Side-chain variation in a minibinder directed against a Bacteroidales acylphosphatase

The target was an acylphosphatase from Bacteroidales, with the sequence: MKSVAITVKGRVQGVGYRFFILRHAKELGVKGFVKNLTNGDVYIEATGTPEQIDTLVKHCWSGPISSIVKEVIVEDSPNAHSSLFAIIS

The starting design was a 91-residue minibinder, with the sequence: SEAARRARLRLAREMRILFRELILMVAAELRALEDPDPEDLARHERLIAEFRELEEDEAPDVPQRLDELYGKMGLLVMAIEENERREEARR

The two are predicted to dock like this:
């Protein structure tokens, strides 16, 4: 298991991005959360196998149809998560 | 435009499908706790009631209102997770 913090930059708020991430995290079995940041970014903390995390990062780059993803920054995180992946405000 | 309207309705439909699933998953997690917090039980019931009000609504702001419900559900999930950790610590 590994834990990461992901910052997504672009046109990623107000376009269903958090819901898109939640759906894929649930399908993968990834734990953690996704939230909007006040600077317009989307922030994710995720715990899963390396394969699950790699797949989630690919989805972060894709985004939903209405989004424009400019940058996906992935960093190791000390915060492990074990519960249902959630959107938090 | 008609394309924007269709996209909005599709988004709302997808959000409803997953939200129904989350309602059931959270219910199961609450039932698995030995001592669920009564406030969390009440929050779950209120979310169900609020969601029912949106189920057939086609107003332009429905995706925004569903997004607000997702935020509330997320806070509830975090509260349940804390309670689960407390119960595990007592074992």
């Amino acid at each position: 298991m590994k834990s990461v913090a992901i910052t997504v930059k672009g046109r990623v708020q107000g376009v269903g991005y958090r819901f898109f991430i939640l759906r894929h995290a649930k399908e993968l079995g990834v734990k953690g959360f996704v939230k909007n940041l006040t600077n317009g970014d989307v922030y994710i903390e995720a715990t899963g196998t390396p394969e699950q995390i790699d797949t989630l990062v690919k989805h972060c780059w894709s985004g939903p149809i209405s989004s424009i993803v400019k940058e996906v920054i992935v960093e190791d995180s000390p915060n492990a998560h074990s519960s249902l992946f959630a959107i938090i405000s | 435009s008609e394309a924007a309207r269709r996209a909005r309705l599709r988004l709302a439909r997808e959000m409803r499908i997953l939200f129904r699933e989350l309602i059931l998953m959270v219910a199961a997690e609450l039932r698995a706790l030995e001592d669920p917090d009564p406030e969390d039980l009440a929050r779950h019931e209120r979310l169900i009631a609020e969601f029912r009000e949106l189920e057939e609504d086609e107003a332009p702001d429905v995706p925004q209102r569903l997004d607000e419900l997702y935020g509330k559900m997320g806070l509830l999930v975090m509260a349940i997770e804390e309670n689960e950790r407390r119960e595990e610590a007592r074992r």

All structures and effects on binding were computational predictions rather than measurements.

The first mutant combined L18V with Y70E and ranked worse than the starting design. Binder L18, in helix 1, had rested against target F19, L22, R23 and K26, while binder Y70, in helix 3, had covered target F19, L22 and I87. The mutant could not be placed reliably on the target. A shorter side chain and a charge beside nonpolar residues could each have disturbed the packing, but their effects were not separated.

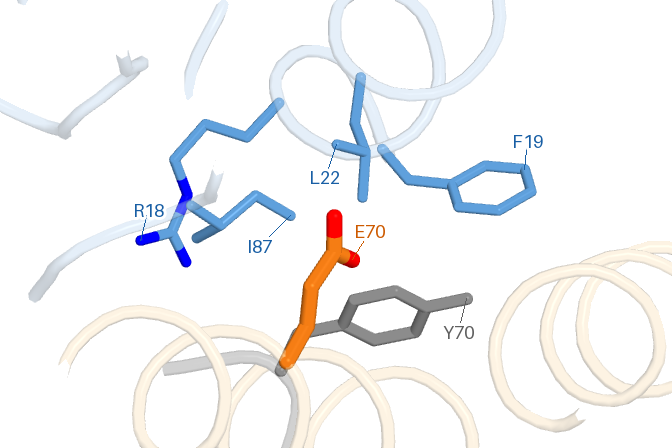
Y70E laid onto the earlier design's pose, with the old side chain in gray, the new one in orange and target R18, F19, L22 and I87 in blue. Here and below, any dashes link polar atoms that lie close in one sampled model; the discussion ignores those that don't recur across predictions.

Y70F ranked about level with the starting design, which remained the best design so far. Phenylalanine met target F19, L22 and I87 just as tyrosine had, suggesting that in this background the ring supplied the packing and the hydroxyl added little.

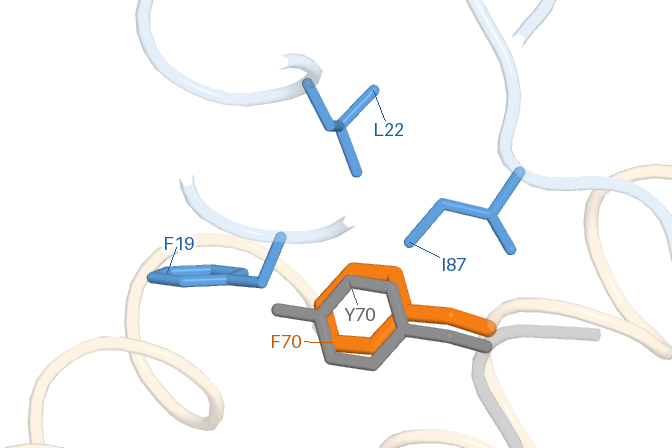
Y70F beside target F19, L22 and I87.

The D67S mutation, in helix 3, produced a predicted loss. The aspartate had formed a salt bridge with target R18, and no dependable binding arrangement emerged with serine. A neutral hydroxyl cannot balance the charge of an arginine, so removal of the ion pair was the likely cause.

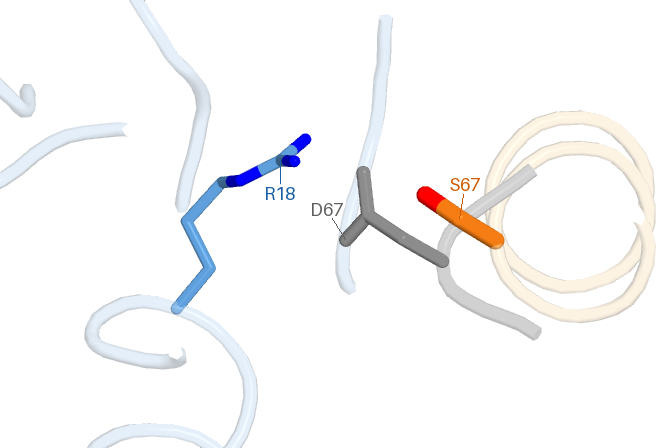
D67S and target R18.

With Y70N, predicted affinity was lower than for the starting design. The position of this mutant on the target was uncertain, but a small polar amide would be a poor substitute for the broad ring that had lain against target F19, L22 and I87.

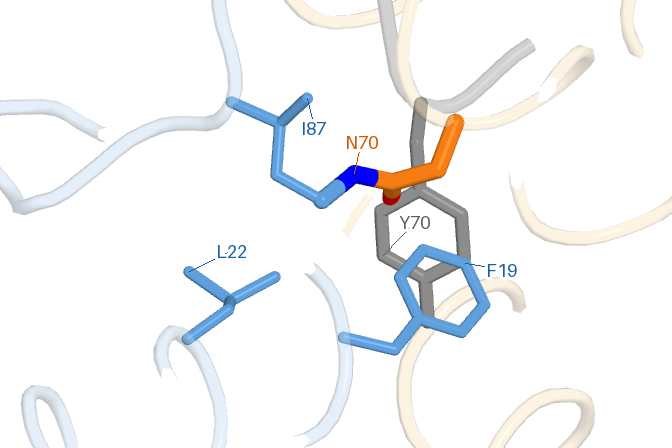
Y70N with target F19, L22 and I87.

G71A, in helix 3, outperformed the starting design in silico and was carried forward. Glycine had only grazed target I87 and S89, and alanine extended this light contact to target I88. So small a difference did not clearly explain the result. Alanine favors helical structure more than glycine does, and it may have steadied the helix while filling a little space at the interface.

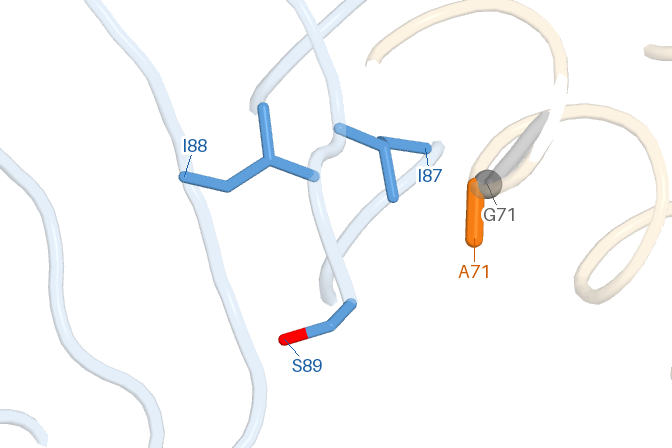
G71A near target I87, I88 and S89.

A mutant adding E58D and G74M ranked far worse than the G71A design. Binder E58 lay in a loop without persistent target contact, whereas binder G74, in helix 3, had brushed target A86, I87 and I88. No reliable complex was obtained. Methionine may have been too bulky where the helix passed close to this target loop, although a contribution from E58D could not be excluded.

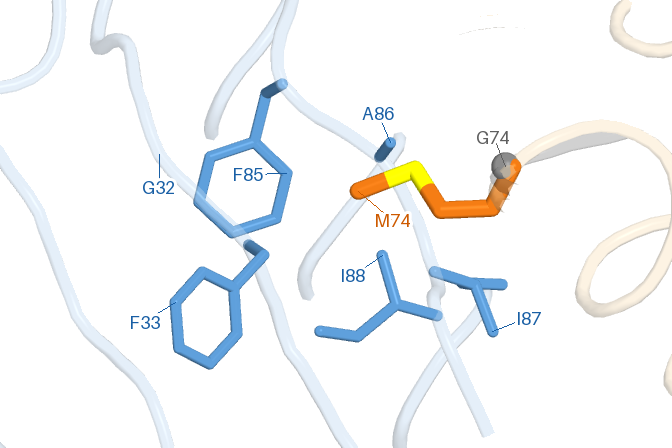
G74M laid onto the earlier design's pose, among target G32, F33, F85, A86, I87 and I88.

M15D underperformed the best design so far in silico. The methionine, in helix 1, had leaned on target F19, and without it the binder's placement became uncertain. Aspartate is shorter and costly to remove from water, which probably made it an unsuitable neighbor for the aromatic ring.

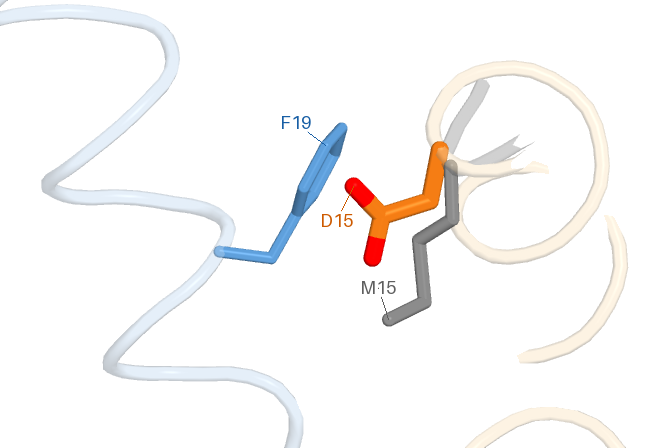
M15D superimposed on the earlier design's pose, next to target F19.

Y70F was tried again, now in the presence of G71A, and ranked worse. Tyrosine had still contacted target F19, L22 and I87, but this time the phenylalanine mutant had no well-defined position on the target. The contacts did not explain the difference from the earlier neutral result.

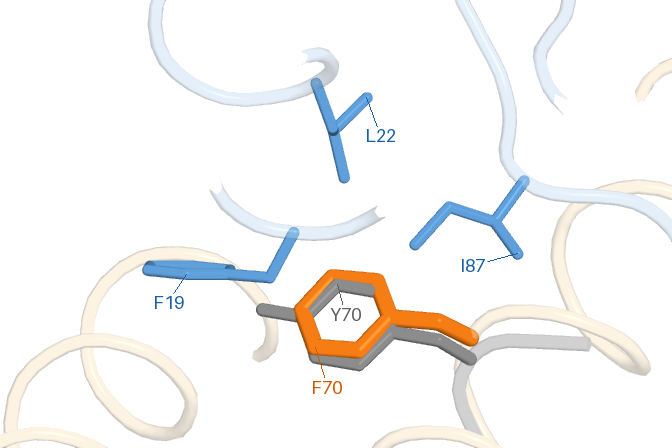
Y70F in the G71A background, with target F19, L22 and I87.

A large predicted loss followed Y70D. The mutation removed the ring that had covered target F19, L22 and I87, and the resulting complex was too uncertain to interpret. Together with the asparagine and glutamate mutants, it suggested that this hydrophobic patch was poorly served by polar side chains lacking a ring.

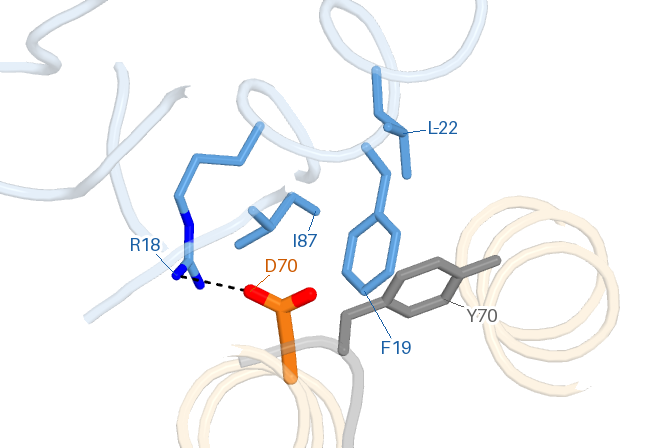
Y70D alongside target R18, F19, L22 and I87.

Predicted affinity was lower with E81L than for the best design so far. The glutamate, in helix 3, had both touched target S83 and formed a hydrogen bond with it. The mutant gave no trustworthy arrangement, but a leucine side chain cannot make such a bond, and this position appeared to benefit from a polar group.

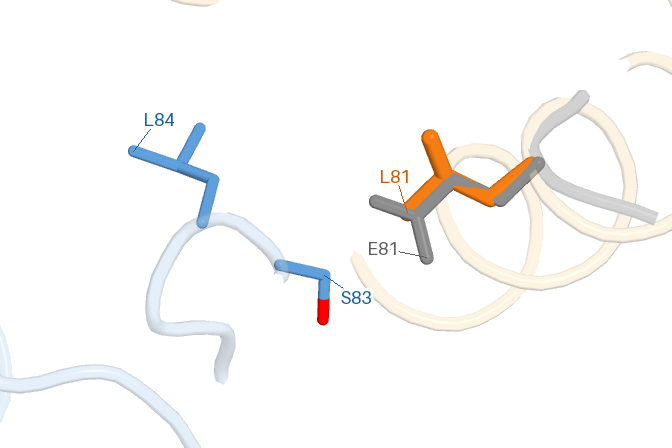
E81L with target S83 and L84.

E14S and L22K, introduced together in helix 1, ranked far worse. Binder E14 had lain against target F19 and formed a salt bridge with target R23, while binder L22 had made only glancing contact with target L84. The double mutant could not be positioned with confidence. Serine would forfeit the ion pair and lysine would bring a charge near a hydrophobic residue, so either mutation or both could have been responsible.

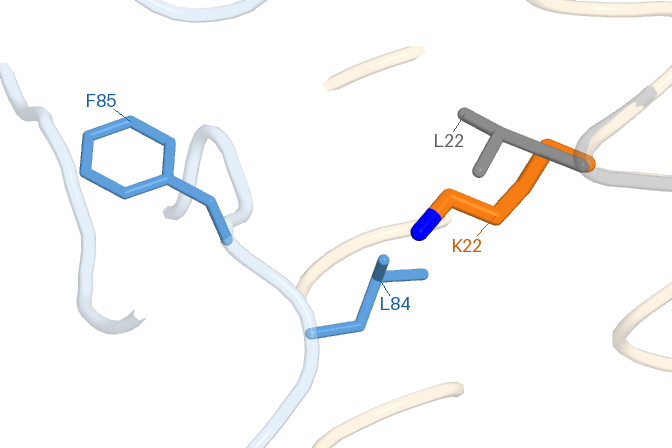
L22K laid onto the earlier design's pose, near target L84 and F85.

L18Y gave a predicted gain and joined G71A in the best design so far. Tyrosine contacted target F19, L22 and K26, the same residues that leucine had reached in this background, so new partners did not account for the result. Its larger, flatter surface may have fitted better against the nonpolar side chains and the aliphatic stem of the lysine.

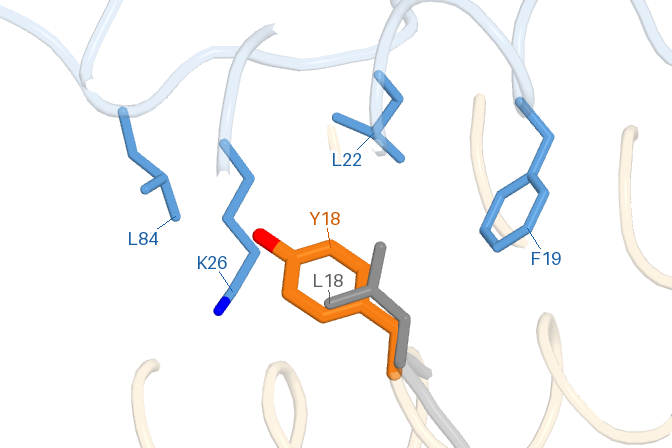
L18Y among target F19, L22, K26 and L84.

The M78W mutant outperformed that design in silico, and the mutation was kept. Methionine, in helix 3, had reached only target I88. Tryptophan spread across target F33, S83, A86 and I88 and formed a hydrogen bond with the backbone of target L84. Elsewhere, binder A71 settled against target I88 and binder V77 against target L84. The indole probably suited this site because it combines a wide nonpolar face with a hydrogen-bond donor.

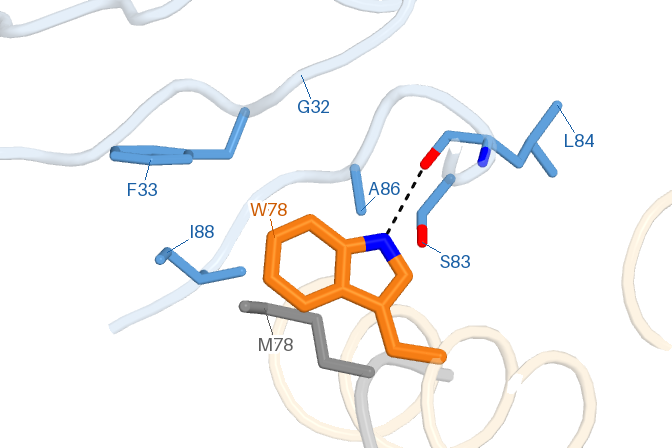
M78W with target G32, F33, S83, L84, A86 and I88.

Combining Y70M with the reversion W78M caused a large predicted loss. Binder M70 still met target F19 and I87 but no longer reached target L22, and binder M78 was left with target I88 alone. Target L84 also lost its packing with binder V77 and its backbone hydrogen bond with binder E81. Removing both aromatic side chains appeared to thin the interface along helix 3, although the share due to each was unresolved.

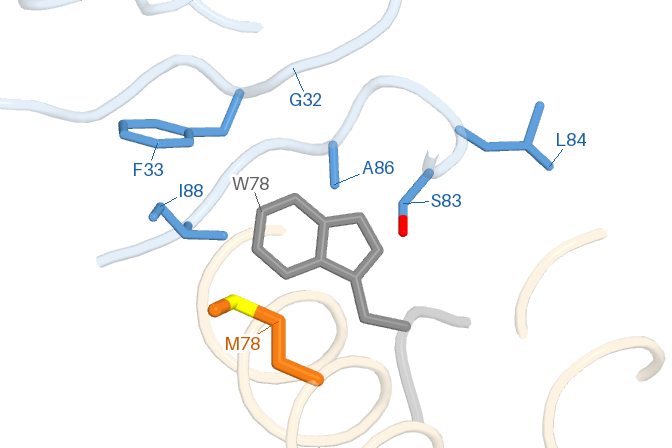
W78M beside target G32, F33, S83, L84, A86 and I88.

The pairing of L75D with W78M ranked better than the tryptophan-bearing design and became the best design so far. Binder L75, in helix 3, had made no lasting contact, whereas aspartate lay against target S89 and formed hydrogen bonds with its side chain and backbone. Binder M78 retained target F33 and I88 but gave up the other partners of the tryptophan. Packing was also lost between binder D67 and target R18 and between binder V77 and target L84, as was the bond from binder E81 to the backbone of target L84. Since tryptophan had earlier ranked above methionine, the new polar contacts plausibly outweighed these losses. Aspartate was not tested together with tryptophan.

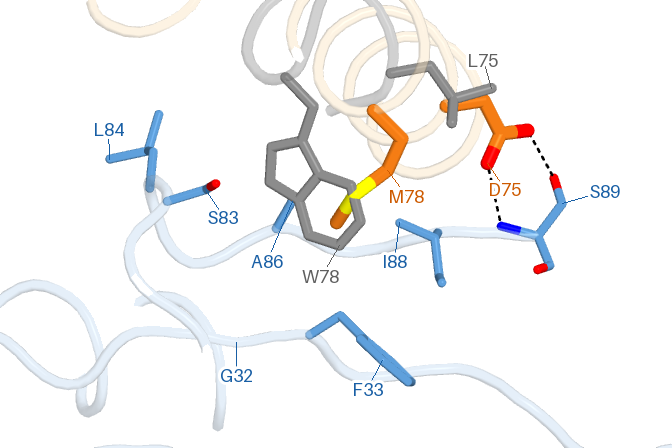
W78M and L75D with target G32, F33, S83, L84, A86, I88 and S89.

In the design now carrying L18Y, G71A and L75D, Y70F raised predicted affinity and was retained. Phenylalanine and tyrosine both contacted target F19, L22 and I87, leaving no evident structural explanation. The same mutation had thus been neutral, unfavorable and favorable in different backgrounds. Any preference for or against the hydroxyl seemed to depend on the rest of the binder.

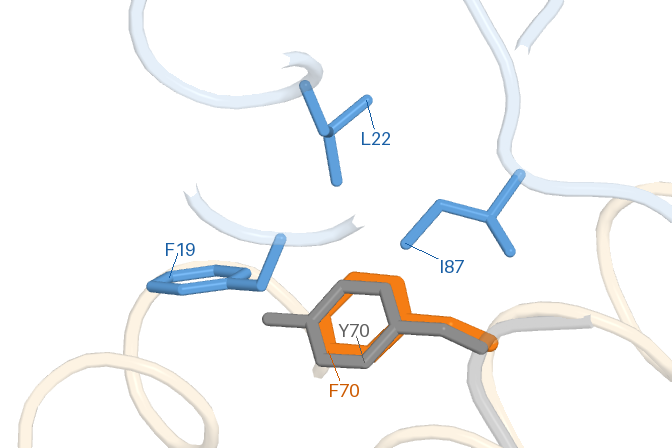
Y70F shown with target F19, L22 and I87.

L9E together with F70M underperformed the best design so far in silico. Binder position 9, in helix 1, had no consistent target contact with either side chain. At binder position 70, methionine again kept target F19 and I87 but lost target L22. Binder Y18 picked up contact with target L22, while binder E14 and Y18 ceased to pack against target R23. Loss of the ring was the more plausible cause, though it was not isolated from L9E.

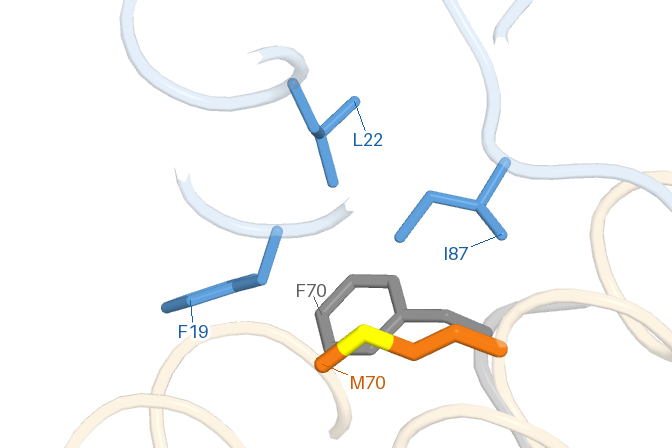
F70M next to target F19, L22 and I87.

The D75Q mutant ranked far worse than the best design so far. Glutamine only skimmed target I88 and S89, without the hydrogen bonds and close packing that aspartate had made with target S89. Because this mutation was made alone, it supported a specific role for binder D75. Polarity was apparently insufficient, and the shorter reach of aspartate, its negative charge or both probably mattered.

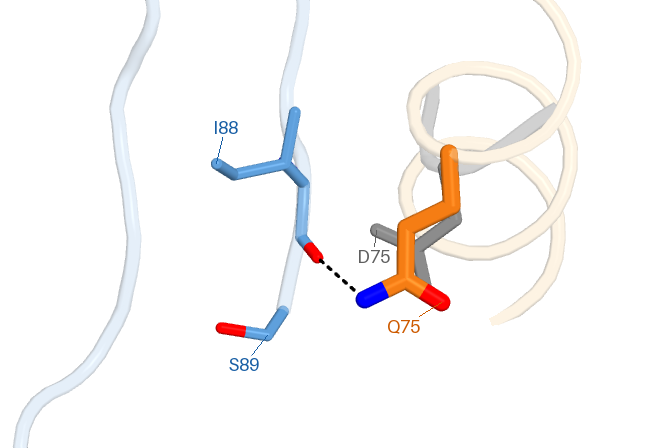
D75Q with target I88 and S89.

The best design overall carried L18Y, Y70F, G71A and L75D. It ranked far better than the starting design, and its interface was predicted with confidence. Its sequence was: SEAARRARLRLAREMRIYFRELILMVAAELRALEDPDPEDLARHERLIAEFRELEEDEAPDVPQRLDELFAKMGDLVMAIEENERREEARR

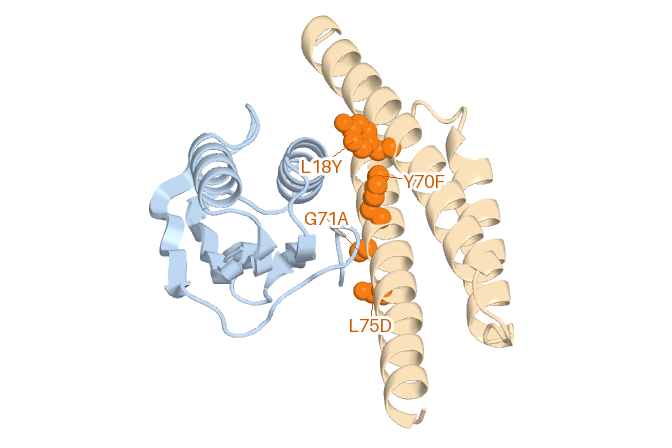
The whole final complex, with the target in pale blue, the binder in pale orange and the side chains of L18Y, Y70F, G71A and L75D as orange spheres.

Taken together, the predictions favored a binder that covered the target's helical surface around F19 and L22 with nonpolar and aromatic side chains. Binder L11, M15, Y18 and F70 converged on target F19, with tyrosine preferred to leucine at position 18. Binder position 70 was best served by a ring spanning target F19, L22 and I87, the choice between phenylalanine and tyrosine depending on context. Acidic side chains at binder positions 14 and 67 complemented this patch by pairing with target R23 and R18, respectively.

Along the target loop from S83 to S89, the predictions favored alanine over glycine at binder position 71, aspartate at 75 to engage target S89, and a hydrogen-bonding glutamate at 81 for target S83. Binder position 78 suited a large hydrophobic side chain against target F33 and I88: tryptophan ranked better in the direct comparison, although the best design held methionine. The predictions disfavored nonaromatic residues at binder position 70, aspartate at 15, serine at 67, glutamine at 75 and leucine at 81. Evidence from double mutants alone also argued, less securely, against bulk at binder position 74, valine at 18, serine at 14 and lysine at 22.